Interviewer: How does a binder hold on to a surface where greasy side chains lie among acidic ones, given that covering the first is favorable but stripping water from the second is costly? That is the problem at this site on a BrnT family toxin from Alphaproteobacteria.

The target sequence is: MDLDWHPAKSDKNLAERGFGFDCAALVFLGPVLAKVDGRADCGEVRVNALGEIDGVVYHVTYTDREEVRWIISARRADRKERRLWLAFLSNS

The starting minibinder, 90 residues long, is: RSAKERRHEYRKLFIKALMEFKNEEIRKELSKISKREMMKAWDEGIEEAEKKKEEGKSEEILEKFEEEAEKKNTPFSKAMLKVVRVVLEQ

Designer: Every structure and outcome we discuss comes from computation, with none measured experimentally. Each design is compared with the template, meaning the best design so far.

Interviewer: Take K35F. Lys35, in binder helix 3, hydrogen-bonds to the backbone of target Leu26 and Glu52, lies against Leu26 and Ile53, and bonds to Asp54 through its own backbone. What happens?

Designer: The design ranks worse, so lysine stays. The ring meets target Asp22, Cys23 and Leu26, and the binder shifts: its Ile15 leaves target Leu3 and Ala25, and its Leu18 leaves Leu29. The lysine's hydrogen bonds probably help set the binder's position.

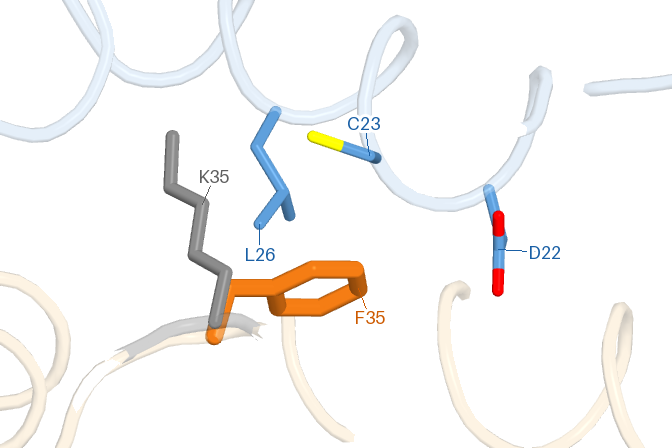
K35F with the old binder laid onto the new pose, showing the old side chain in gray, the new in orange, and target Asp22, Cys23 and Leu26 in blue. Here and below, any dashes link polar atoms that lie close in one sampled model; the text follows the consensus of the predictions, so the two can differ.

Interviewer: What about H8E, in binder helix 1, where histidine has no lasting contact with the target?

Designer: The modelled interface improves, and this becomes the template. Glu8 rests against target Trp5 and hydrogen-bonds to it, while binder Lys12 settles against target Asp4. The carboxylate may offer a better-placed acceptor than histidine does.

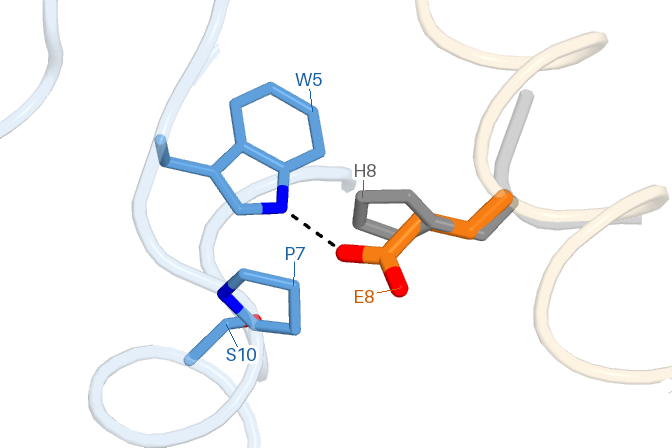
H8E beside target Trp5, Pro7 and Ser10.

Interviewer: Binder Ile15, also in helix 1, sits against target Leu3, Ala25 and Leu26. How does I15L fare?

Designer: It ranks about level, and isoleucine stays. Leucine keeps only the Leu3 contact, and binder Lys16 loses touch with target Met1. A similar hydrophobic side chain seems acceptable despite those losses.

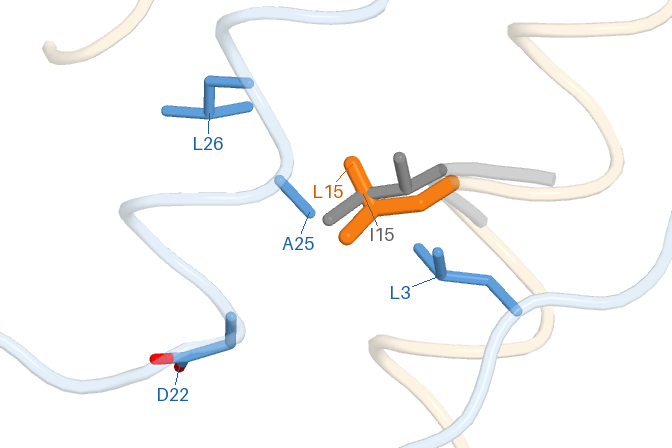
I15L among target Leu3, Asp22, Ala25 and Leu26.

Interviewer: W42F changes a tryptophan in binder helix 3 that makes no consistent target contact. What is the effect?

Designer: The predicted effect is strongly positive, and the mutation joins H8E in the template. Phe42 has no regular target partner either, but binder Lys35 now reaches target Leu29, binder Arg36 hydrogen-bonds to target Tyr58, and binder Glu8 approaches the like charge of target Asp22. The smaller ring may let helix 3 settle differently, though the contacts establish no cause.

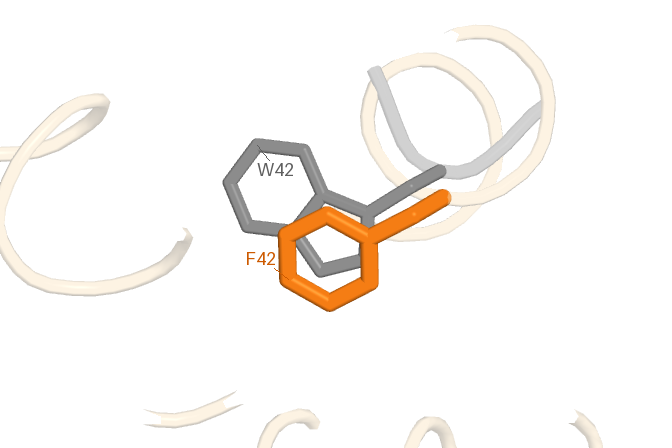
W42F, with no target residue near enough to draw.

Interviewer: And E48L, further along that helix, where glutamate does not engage the target?

Designer: The ranking hardly moves, so it is not kept. Leucine also stays out of the interface, and a new contact between binder Arg36 and target Asp54 brings no evident benefit.

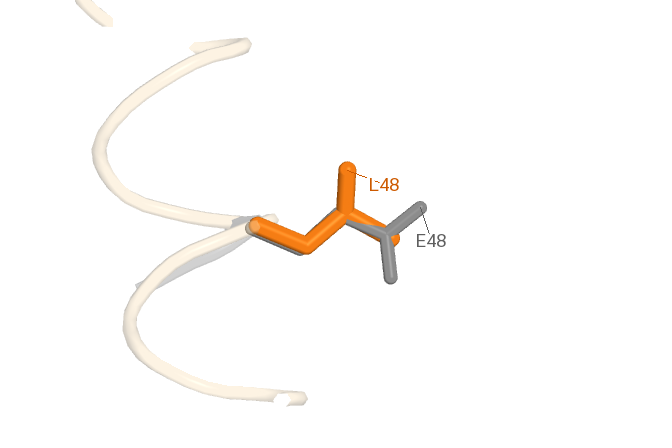
E48L, with no target residue within drawing range.

Interviewer: I15D puts an acid where binder Ile15 meets target Leu3, Ala25 and Leu26. How does that compare?

Designer: It comes out far behind in the prediction, and the binder cannot be placed reliably. Since leucine is tolerated, the likely trouble is burying a charge against a nonpolar patch.

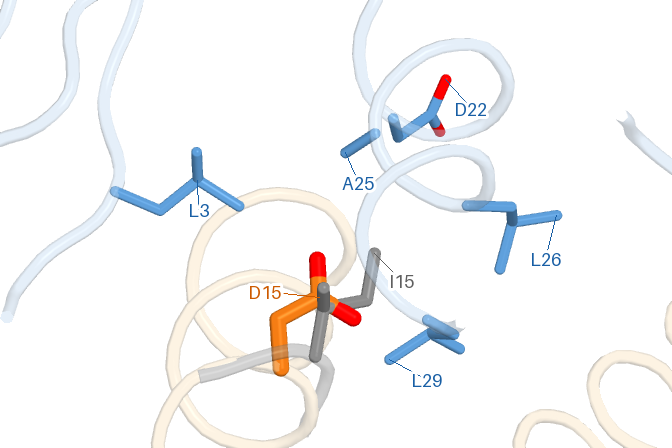
I15D laid onto the earlier design's pose, with target Leu3, Asp22, Ala25, Leu26 and Leu29.

Interviewer: Binder Glu8 now lies near target Asp11 and Asp22, which share its negative charge. What does the reversal, E8H, do?

Designer: The modelled interface deteriorates, so Glu8 remains. Histidine only grazes target Trp5, Ser10, Asp11 and Asp22. Glutamate's ability to accept hydrogen bonds may outweigh the repulsion, but its contacts in this template do not settle that.

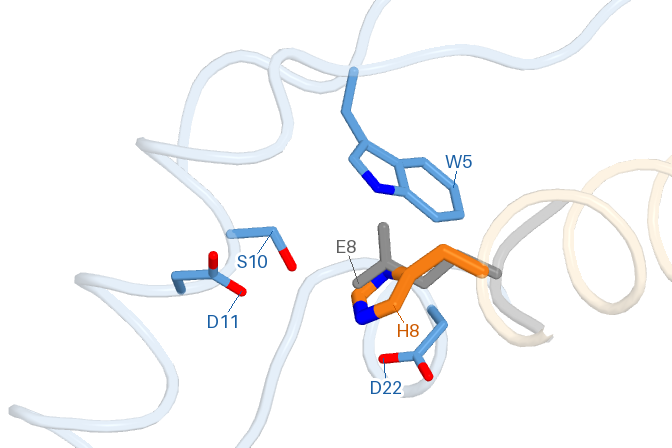
E8H near target Trp5, Ser10, Asp11 and Asp22.

Interviewer: Lys12, in binder helix 1, lies along target Leu3, Asp4 and Trp5 and forms a salt bridge with Asp4. What about K12F?

Designer: It ranks far worse. The ring touches target Leu3, Trp5, Phe21, Asp22, Ala25 and Ile71, but the salt bridge disappears, and target Leu29 gains binder Ile15 while losing binder Leu30. Broader contact apparently cannot replace the charge pair.

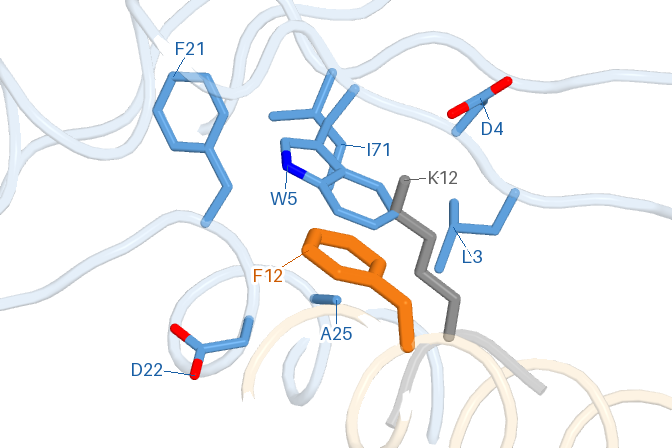
K12F with target Leu3, Asp4, Trp5, Phe21, Asp22, Ala25 and Ile71.

Interviewer: Leu18, in binder helix 1, leans on target Leu29. How does L18F do?

Designer: The predicted effect is roughly neutral, and leucine stays. Phenylalanine meets the same Leu29, suggesting that either hydrophobic side chain can cover it.

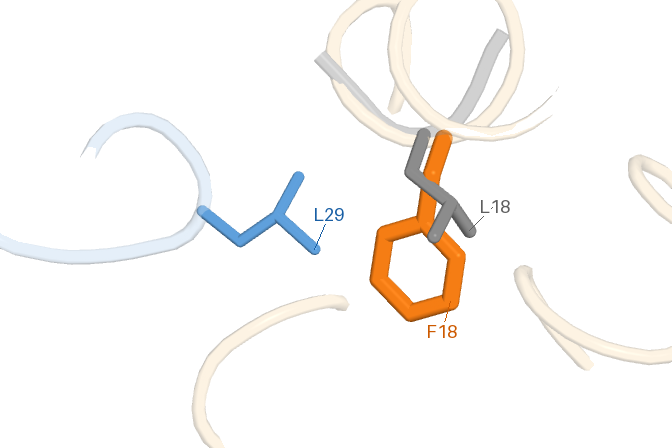
L18F next to target Leu29.

Interviewer: What of K71R, in binder helix 4, where lysine has no stable target partner?

Designer: It finishes about even with the template and is set aside. Arginine finds no partner either, as one might expect when the charge is conserved outside the interface.

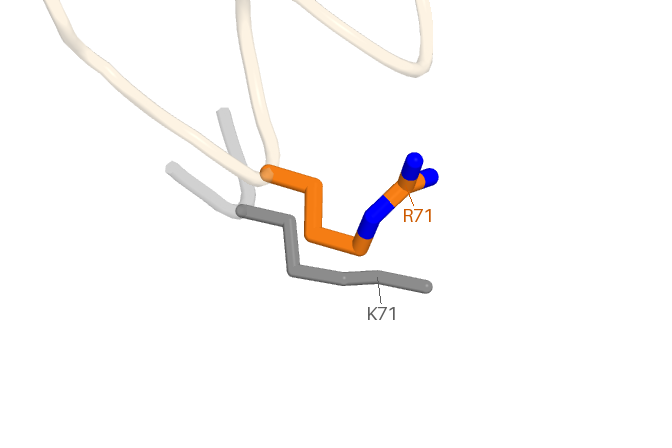
K71R, with no target residue close enough to show.

Interviewer: K12I places a branched side chain where binder Lys12 contacts target Leu3 and Trp5 and pairs with Asp4. What follows?

Designer: The predicted effect is strongly negative. Isoleucine touches only Trp5. Like phenylalanine, it cannot pair with Asp4, which again points to the positive charge.

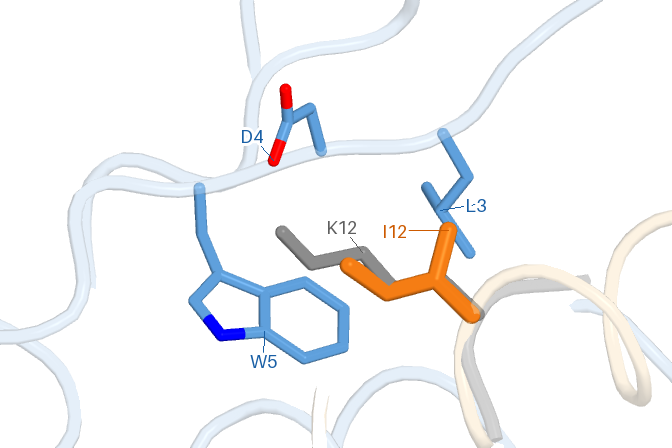
K12I facing target Leu3, Asp4 and Trp5.

Interviewer: How does K35F fare on the present template, where binder Lys35 touches target Leu29 as well as Leu26, Glu52, Ile53 and Asp54?

Designer: The modelled interface deteriorates sharply, with no dependable placement of the binder. A phenyl ring cannot donate hydrogen bonds to backbone carbonyls, which plausibly explains the setback on both templates.

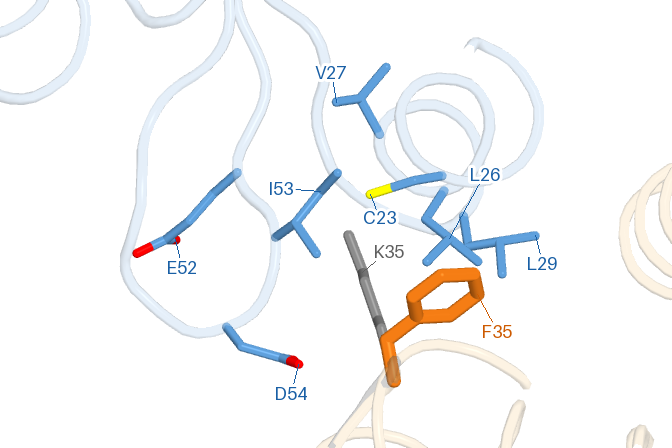
K35F laid onto the earlier design's pose, with target residues including Leu26, Leu29, Glu52, Ile53 and Asp54.

Interviewer: And K35D, exchanging that same lysine, bonded to the backbone of target Leu26 and Glu52, for a short acid?

Designer: This design ranks far worse. Asp35 still touches target Ile53 and hydrogen-bonds with Asp54, but it loses the Leu26 and Glu52 bonds and puts negative charge beside Asp54. Binder Leu30 and Arg36 also lose target Leu29 and Tyr58, respectively. The position seems to need lysine's reach and ammonium group.

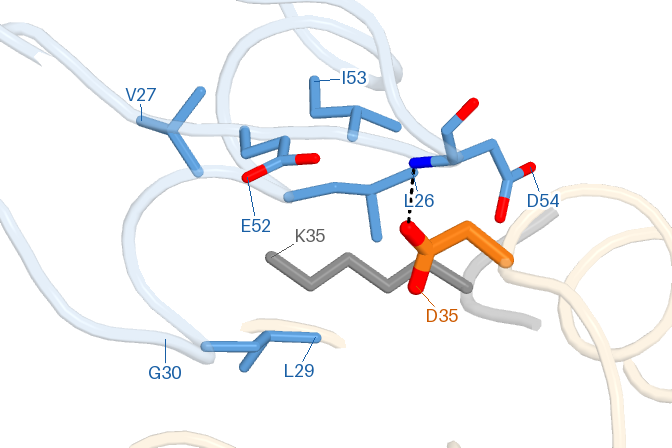
K35D with target residues including Leu26, Glu52, Ile53 and Asp54.

Interviewer: F21Y adds a hydroxyl to a binder loop residue with no persistent target contact. Does it matter?

Designer: The ranking is essentially unchanged, so phenylalanine stays. Tyrosine does not engage the target, which probably explains it. Elsewhere, binder Arg36 gains contact with target Asp54 while binder Leu30 loses target Leu29.

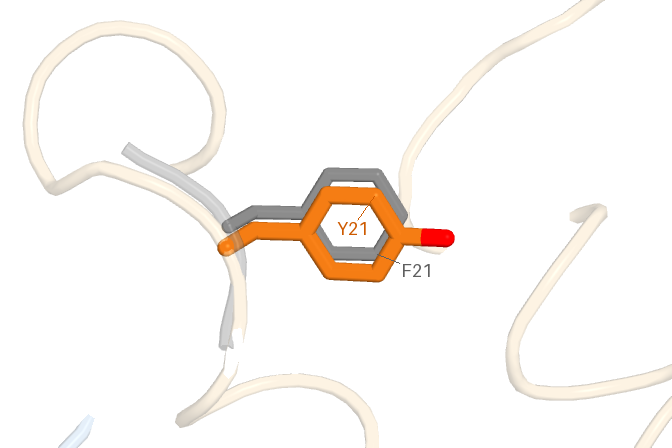
F21Y, with no target residue near enough to appear.

Interviewer: What does L18P do, where binder Leu18 covers target Leu29?

Designer: The design falls far behind in the prediction. Proline only brushes Leu29 and lacks the backbone NH that a helix uses for hydrogen bonding. With phenylalanine tolerated here, lost coverage and a distorted helix 1 are both plausible causes.

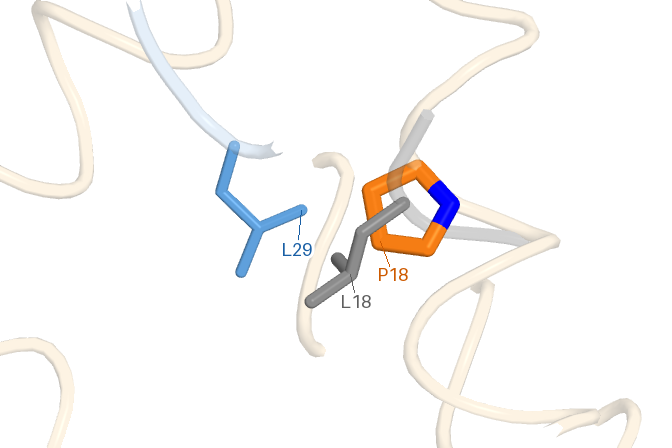
L18P beside target Leu29.

Interviewer: Lys16, in binder helix 1, touches target Met1 and forms a salt bridge with Asp2. How does K16L rank?

Designer: About the same, and the template stands. Leucine lies against Met1 and Asp2 without the salt bridge, so this charge pair appears dispensable.

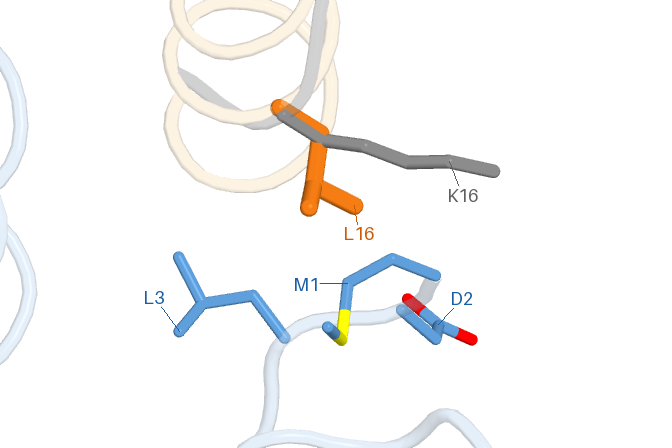
K16L with target Met1, Asp2 and Leu3.

Interviewer: K12E reverses the charge of binder Lys12, which meets target Leu3, Asp4 and Trp5. What is predicted?

Designer: A large deterioration of the modelled interface. Glutamate keeps the Trp5 contact but faces Asp4 with a like charge. Repulsion may contribute, although what the aromatic, branched and acidic replacements share is the missing salt bridge.

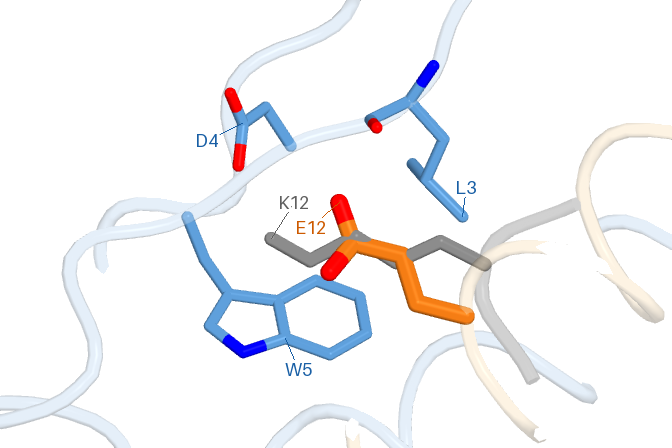
K12E alongside target Leu3, Asp4 and Trp5.

Interviewer: K16G removes the binder side chain that touches target Met1 and pairs with Asp2. How does it come out?

Designer: Ahead in the prediction, and it becomes the template. Glycine makes only faint contact with target Met1 and Leu3, but binder Met19 now lies against both, and binder Ile15 reaches target Leu29. Since leucine changes little, the benefit probably comes from freeing space for these neighbors.

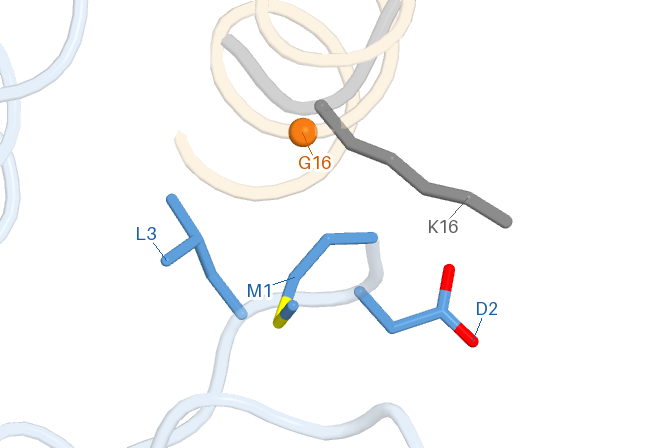
K16G near target Met1, Asp2 and Leu3.

Interviewer: Which design is best overall?

Designer: The one carrying H8E, W42F and K16G. It ranks far better than the start, and its interface is predicted with confidence.

Its sequence is: RSAKERREEYRKLFIGALMEFKNEEIRKELSKISKREMMKAFDEGIEEAEKKKEEGKSEEILEKFEEEAEKKNTPFSKAMLKVVRVVLEQ

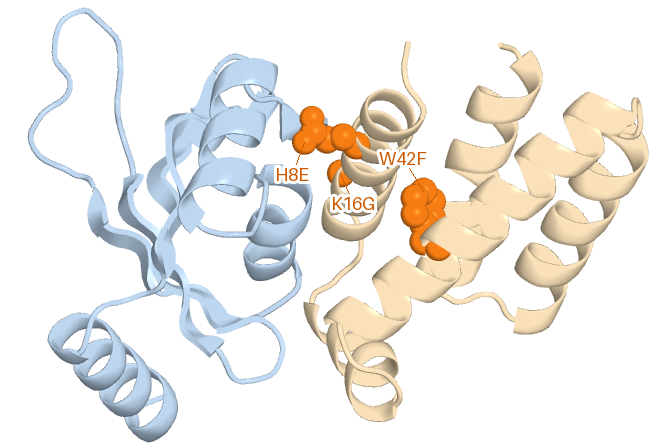
The final complex, with the target in pale blue, the binder in pale orange, and the mutations H8E, K16G and W42F as orange spheres.

Interviewer: So what does this target want from a binder?

Designer: The predictions favor a hydrophobic center held between well-placed lysines. Binder Ile15, Leu18 and Met19, with Ile26, Leu30 and Met39, cover the target patch around Leu3, Ala25, Leu26, Phe28 and Leu29. Binder Lys12 pairs with target Asp4, and binder Lys35 bonds to the backbone of target Leu26 and Glu52. Binder Lys4 and Arg11 add salt bridges to target Asp11 and Asp22, though no mutation tests them.

On the binder, the predictions also favor glutamate over histidine at position 8, where it ends up hydrogen-bonded to target Ser10, along with glycine at 16 and phenylalanine over tryptophan at 42. They tolerate leucine at 15 and phenylalanine at 18. They disfavor an acid at 15, proline at 18, and trading Lys12 or Lys35 for a hydrophobic or acidic side chain.